Interviewer: The target is a CoA-binding domain-containing protein from an Erysipelotrichaceae bacterium.

Target sequence: MNNPLTILKDSQTFAVLGVNQDFDSYANKILRKLREKHKVAFPVNPKYTSLFNEIIYERLENTPTVPEVVVFVVNPTIGIQYLQTIKDLGIKTIWLQPGTISDELLAKAKELDLEAIDACVLVVSQYL

Starting minibinder: MKKLSREEKQARHKEAMLKQRAENKALEKKLAEKGIPLSKDLKEWLESKEAFYKALEKFFGWGQ

Backbone model:
């Protein structure tokens, strides 16, 4: 298992699940932090097509390039529904923010041979 | 929408991105001309979007 800092250093493209209309939500802060660190970070949420005059990708399949890492900032009941799509797209790494993990989600991620990172982007990115 | 290739999807997203980037710059200019300051949140979001556009251009080689 690669450590979280190595993942952030080596990956260029990210999807952030859970961006929303609360400017100061953790998902929105993570999106802005990744972009501050010069990453290509795509906001994904099926509830929206636009927030703050920016296109929001309703589906993970709609991003202009397949992201290398999917950052989960959604509850695990919602998050588990993404895992098959992530596998089908050939994405190998998921990043699980605090509060986004369940035993069922982790078991399915292991079944699908996905690498799960259990860390906080806002904390780890301080060392970039 | 019928089976667009990844390249066709990228071209459409690039076109939409360029339009949004221009609209954002026009909004900033209009507000400045009227003496209306950007709220803190709007300023942070516009900076985030500009950083995203720059990273996209570098990643895809756009604008070179």
């Amino acid at each position: 298992m690669n450590n979280p800092l190595t993942i952030l250093k080596d990956s260029q493209t990210f999807a952030v699940l859970g961006v929303n209309q609360d400017f100061d939500s953790y998902a929105n802060k993570i999106l802005r932090k990744l972009r501050e660190k010069h990453k290509v970070a795509f906001p994904v949420n099926p509830k929206y097509t636009s927030l703050f005059n920016e296109i929001i990708y309703e589906r993970l399949e709609n991003t202009p390039t397949v992201p290398e890492v999917v950052v989960f900032v959604v509850n695990p009941t919602i998050g588990i529904q993404y895992l098959q799509t992530i596998k089908d797209l050939g994405i190998k790494t998921i990043w699980l923010q605090p509060g986004t993990i369940s035993d069922e989600l982790l078991a399915k991620a292991k079944e699908l041979d996905l690498e799960a990172i259990d860390a906080c982007v806002l904390v780890v990115s301080q060392y970039l | 929408m019928k089976k667009l290739s990844r390249e066709e999807k990228q071209a459409r997203h690039k076109e939409a991105m360029l339009k949004q980037r221009a609209e954002n710059k026009a909004l900033e200019k209009k507000l400045a001309e009227k003496g209306i300051p950007l709220s803190k949140d709007l300023k942070e979001w516009l900076e985030s979007k500009e950083a995203f556009y720059k990273a996209l251009e570098k990643f895809f080689g756009w604008g070179q």

All structures and binding changes here are computed predictions, not measurements.

The first candidate is F59V. Binder F59 rests against target Q12, T13, V40 and T65. Is that a gain, a loss or neutral for binding?

Designer: A predicted loss, with no reliable pose. Valine is probably too short to cover that patch. The starting design remains the current lead.

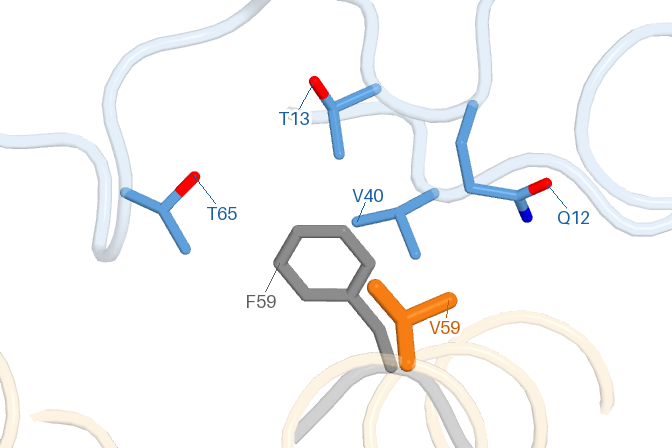
F59V beside target Q12, T13, V40 and T65, with the old side chain gray, the new orange and target residues blue. Only one of the repeated predictions is pictured each time, with dashes for its possible hydrogen bonds; only those that persist from model to model count as bonds in the text.

Interviewer: Next come W45L, A55L and F59R, all in the binder's second helix. W45 touches target F23 and F52, hydrogen-bonding to the latter's backbone, while A55 and F59 share target V40. Is the hold reduced?

Designer: Yes, the predicted hold drops sharply. With no dependable pose, and the mutations arriving together, none can be singled out.

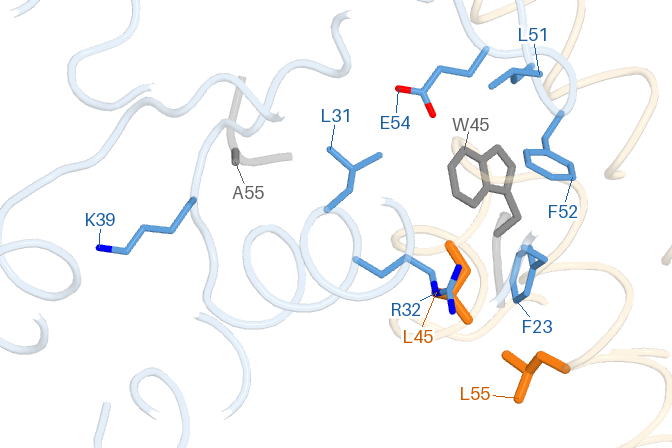
W45L and A55L, overlaid on the lead's pose, near target F23, K39 and F52.

Interviewer: Binder Q20, in the first helix, touches target I55, and D41, in the second, touches target F23. Is Q20D with D41I enhancing, neutral or detrimental?

Designer: Strongly detrimental to predicted affinity. The binder's placement is uncertain, so contacts cannot explain why.

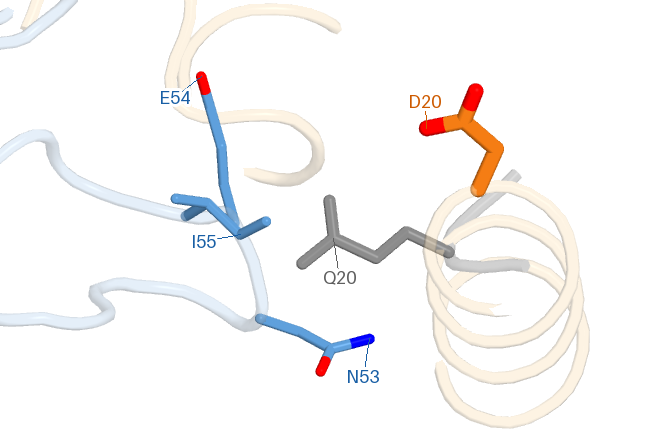
Q20D, overlaid on the lead's pose, near target N53, E54 and I55.

Interviewer: Binder F52 lies against target R35 and F42. What does F52I do to the strength of the complex?

Designer: It weakens the modelled complex greatly, leaving no trustworthy pose. Isoleucine branches close to the backbone, which may suit both the helix and this site poorly.

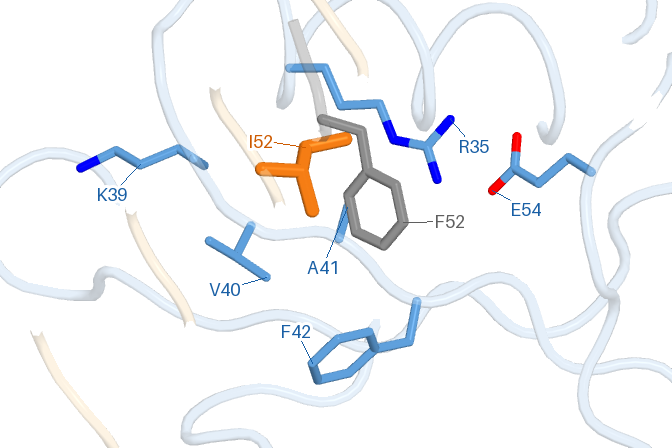
F52I beside target R35, F42 and E54.

Interviewer: Binder Q10 touches target P64 and hydrogen-bonds to its backbone. Will Q10F, with F52D facing target R35 and F59Y at the target's V40 patch, make the binder engage more strongly?

Designer: No, it is predicted to engage about as strongly, so the lead stays. Binder D52 forms a salt bridge with target R35 but sits near the like-charged target E54. Binder F10 only grazes target P64, and Y59 keeps just target Q12. Elsewhere, binder L42 picks up target F52, and binder F60 reaches target V40. Gains and losses may cancel.

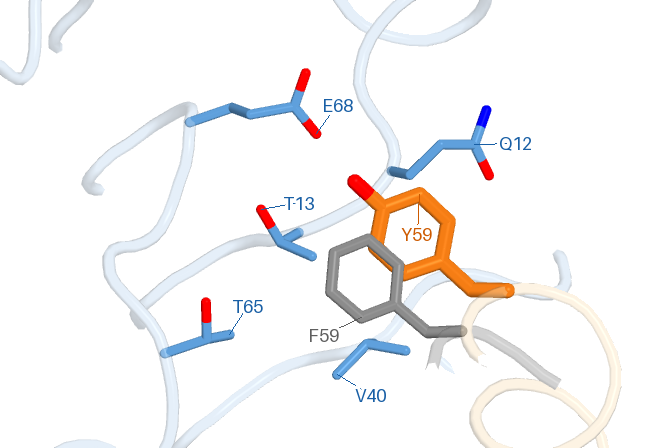
F59Y beside target Q12, T13, V40 and T65.

Interviewer: True or false: D41M with F59D, changing residues that touch target F23 and the V40 patch, makes a weaker binder.

Designer: True, predicted binding is weaker, and the pose is unresolved. A charge against that partly nonpolar patch could be costly, though D41M may contribute.

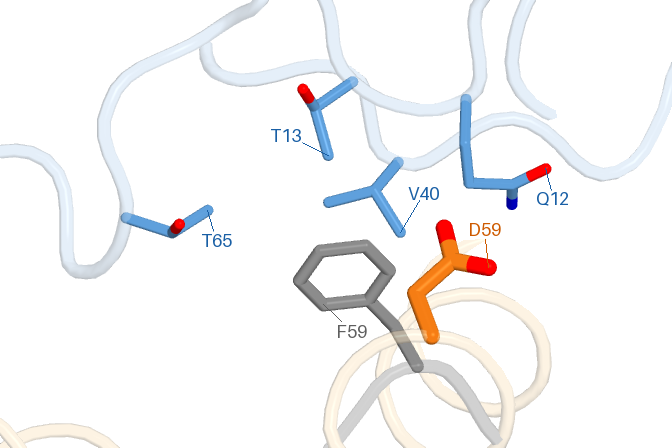
F59D, overlaid on the lead's pose, near target Q12, T13, V40 and T65.

Interviewer: W45V alone replaces the tryptophan lying against target F23 and F52. Gain, loss or neutral?

Designer: A large predicted loss, without a convincing pose. Short, branched valine may fail to reach those two rings, and it favors helices less.

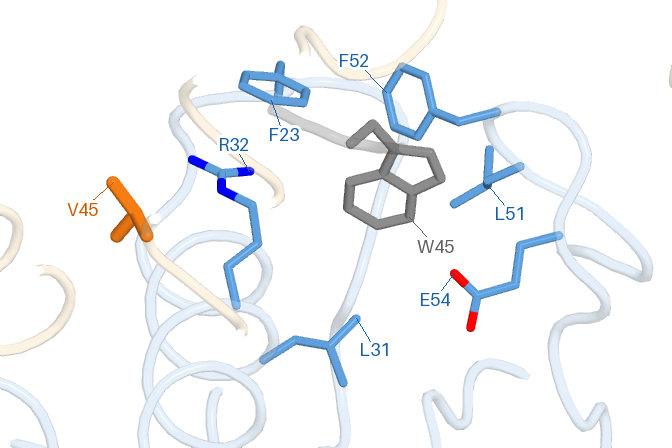
W45V, overlaid on the lead's pose, near target F23 and F52.

Interviewer: Binder L56 sits against V40 and F42 on a target strand. Does L56F loosen the hold?

Designer: Yes, the computed hold is reduced. No clear pose emerges, but the rigid ring may be too bulky there.

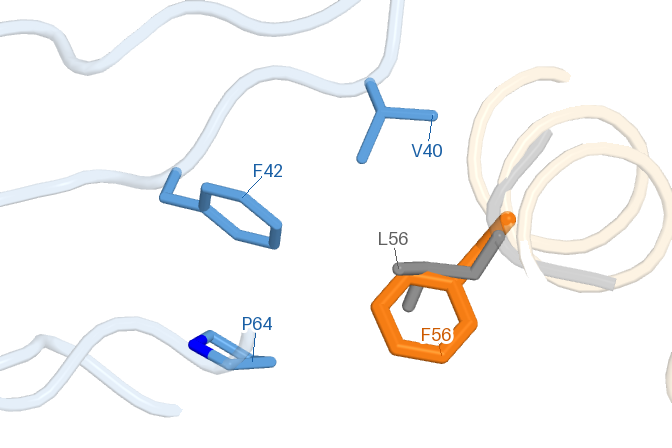
L56F beside target V40, F42 and P64.

Interviewer: Binder Q10 meets target P64, E23 grazes target N53, and L56 meets target V40 and F42. How would you classify Q10M, E23G and L56I together?

Designer: Detrimental to predicted affinity, with an uncertain pose. Glycine could loosen the first helix, and methionine cannot replace glutamine's hydrogen bond, but no cause is isolated.

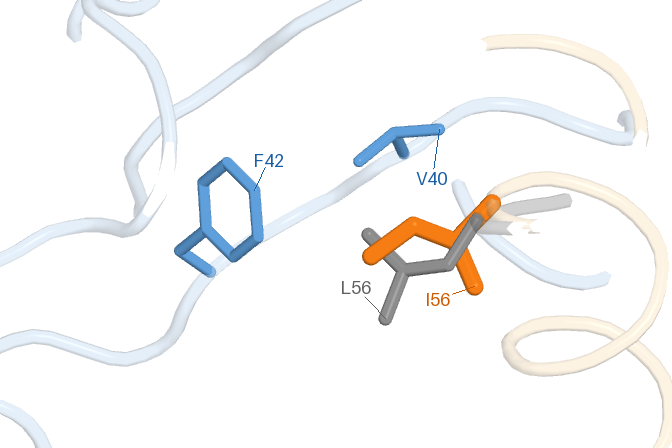
L56I beside target V40 and F42.

Interviewer: Q10H, E23V and W45R alter the residues next to target P64, N53 and the F23 and F52 pair. What happens to the complex?

Designer: It is predicted to weaken greatly, with no settled pose. Charged arginine may suit the aromatic pair poorly, although the other mutations could also matter.

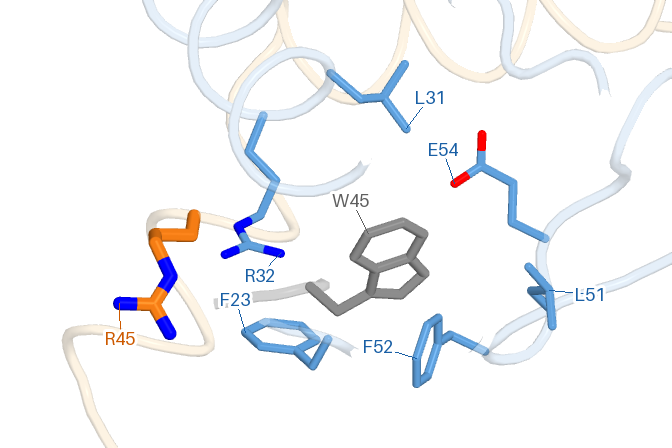
W45R, overlaid on the lead's pose, near target F23, R32 and F52.

Interviewer: Binder K49 lies against target E54. Will K49E, with F52I at the target's R35 and F42 site, strengthen engagement?

Designer: No, predicted engagement is far weaker, and the pose is unreliable. F52I does comparable harm alone, so any added repulsion from target E54 is conjecture.

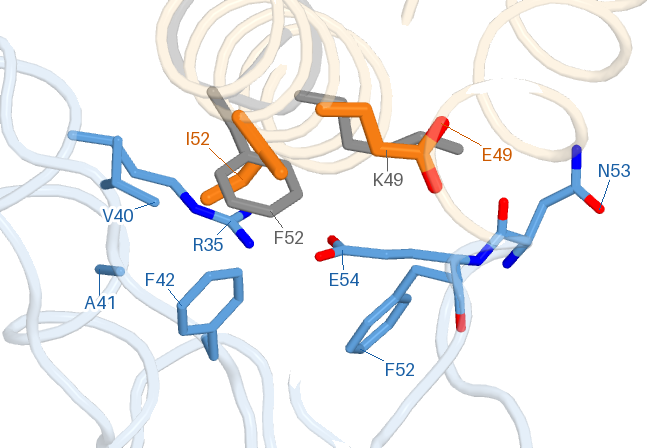
F52I and K49E, overlaid on the lead's pose, near target R35, F42 and E54.

Interviewer: True or false: E23L, W45V and F52D, at positions facing target N53, F23 and R35 respectively, make a weaker binder.

Designer: True, much weaker in the prediction, with no credible pose. W45V could be enough, given its effect alone.

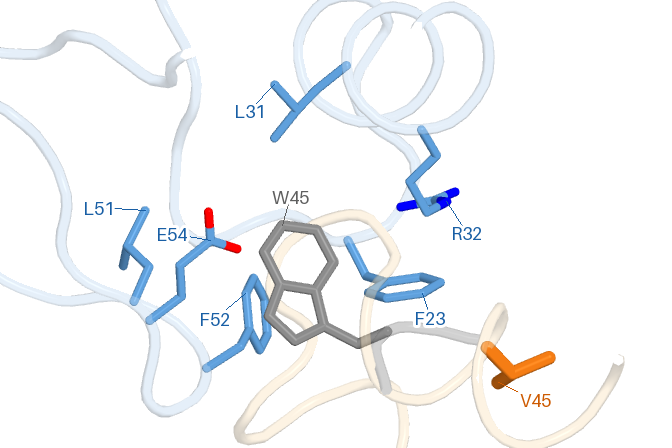
W45V, overlaid on the lead's pose, near target F23 and F52.

Interviewer: Binder K9 brushes target E61, D41 touches target F23, and F52 meets target R35 and F42. Are K9R, D41K and F52Y together a gain, a loss or neutral?

Designer: A predicted gain, and this candidate becomes the current lead. Binder R9 hydrogen-bonds to the backbone of target E61 and N62. K41 keeps target F23 and adds a salt bridge with target D24, while Y52 keeps target R35 but leaves F42. Arginine's multiple hydrogen-bond donors and the positive charge near target D24 plausibly help, though neither is isolated.

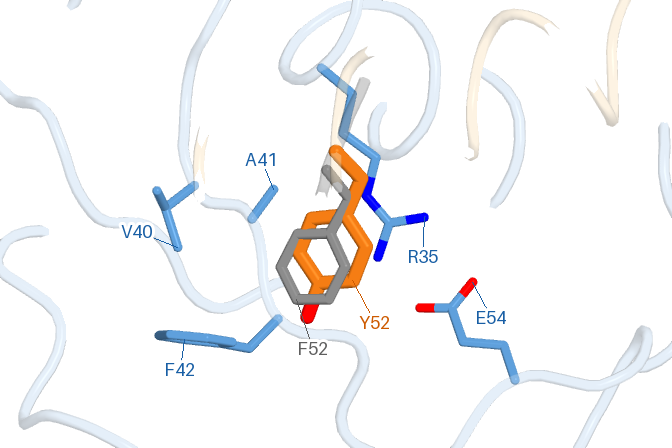
F52Y beside target R35, F42 and E54.

Interviewer: In this lead, binder S48 rests on target R32. Does S48A reduce the hold?

Designer: Yes, the expected hold is reduced, so serine stays. Its hydroxyl may suit these polar surroundings, but there is no firm pose to show that.

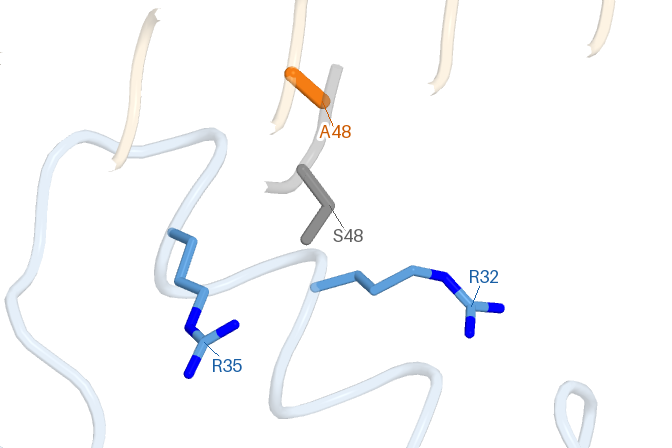
S48A beside target R32 and R35.

Interviewer: Binder W45 still touches target F23 and F52 and bonds to the latter's backbone. Is W45L alone enhancing, neutral or detrimental?

Designer: Strongly enhancing for predicted affinity, and it joins the current lead. L45 touches both rings but gives up the hydrogen bond. Binder K49 now bonds to the backbone of target F52, losing a salt bridge with target E54, and binder Y52 reaches target F42. Leucine probably offers reach that valine lacks while letting the helix settle better than tryptophan does. Its earlier poor showing came with A55L and F59R, on a different lead.

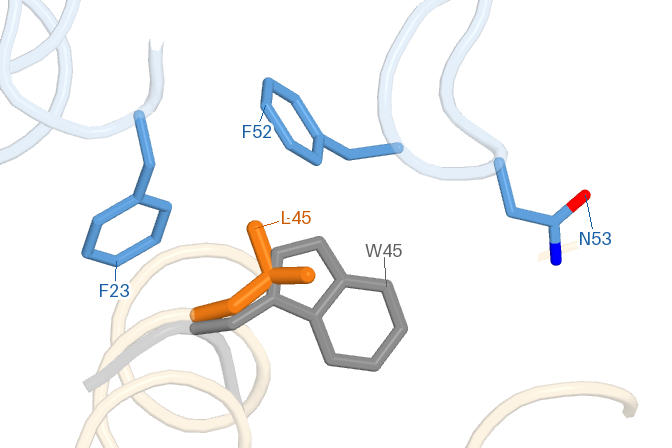
W45L beside target F23, F52 and N53.

Interviewer: With L45 in place, binder S48 still touches target R32. What does S48A do to the complex now?

Designer: It weakens the modelled complex and is dropped. A48 keeps target R32, but binder A51 loses target R35, and binder E44 comes near the like-charged target E36. Serine may help position this stretch of helix.

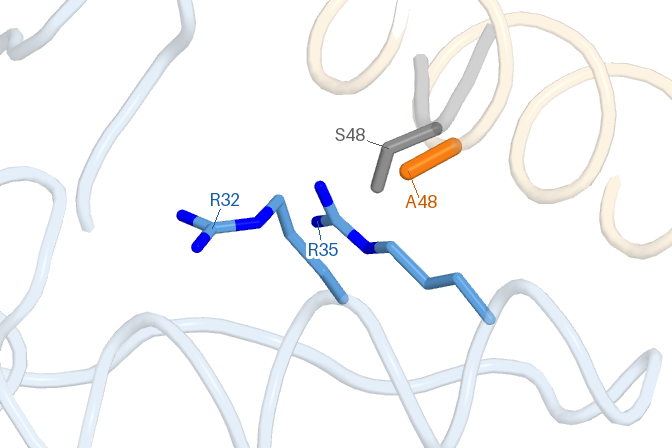
S48A beside target R32 and R35.

Interviewer: In the first helix, binder H13 lies against target Y57 and P64, and A16 hardly reaches target I55. Will H13A with A16N let the binder engage more strongly?

Designer: Yes, more strongly in the prediction, and both are kept. A13 retains target P64 but loses Y57, N16 rests against target I55, and binder R9 bonds to the backbone of target T63. Less bulk at 13 and more reach at 16 may seat the helix better, but their effects cannot be separated.

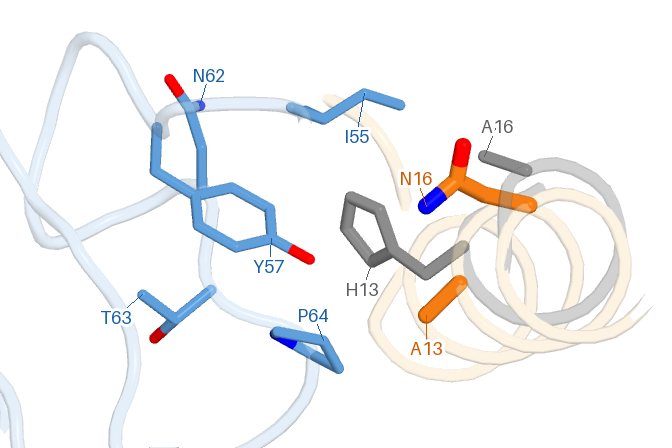
H13A and A16N beside target I55, Y57, T63 and P64.

Interviewer: Which design is best overall?

Designer: The one carrying K9R, H13A, A16N, D41K, W45L and F52Y. Its predicted binding is far better than the starting design's, with a confidently modelled interface.

Final sequence: MKKLSREERQARAKENMLKQRAENKALEKKLAEKGIPLSKKLKELLESKEAYYKALEKFFGWGQ

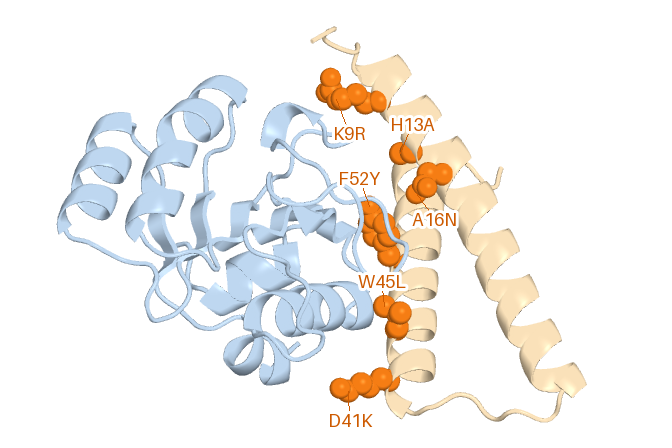
The final complex, with the target pale blue, the binder pale orange and the mutated side chains as orange spheres.

Interviewer: What does this target want from a binder?

Designer: The predictions favor a well-fitted, largely nonpolar face on the second helix. The clearest preference is leucine at binder 45, against target F23 and F52. Binder Y52 covers target R35 and F42, although aspartate is tolerated there in one combination. Binder A55, L56 and F59 gather around target V40, and F60 meets target P64 and T65.

Around that face, they favor serine at binder 48, with binder E44 pairing with target R32. Support for K41 near target D24, R9 at the backbone of target T63, small A13 by target P64 and N16 on target I55 comes only from combined mutations. Binder Q10 keeps its bond to the backbone of target P64.

On the binder, the predictions argue against valine at 45 or 59, isoleucine at 52, phenylalanine at 56 and alanine at 48. Charges at 45 or 59 also look unfavorable, though they appear only alongside other mutations.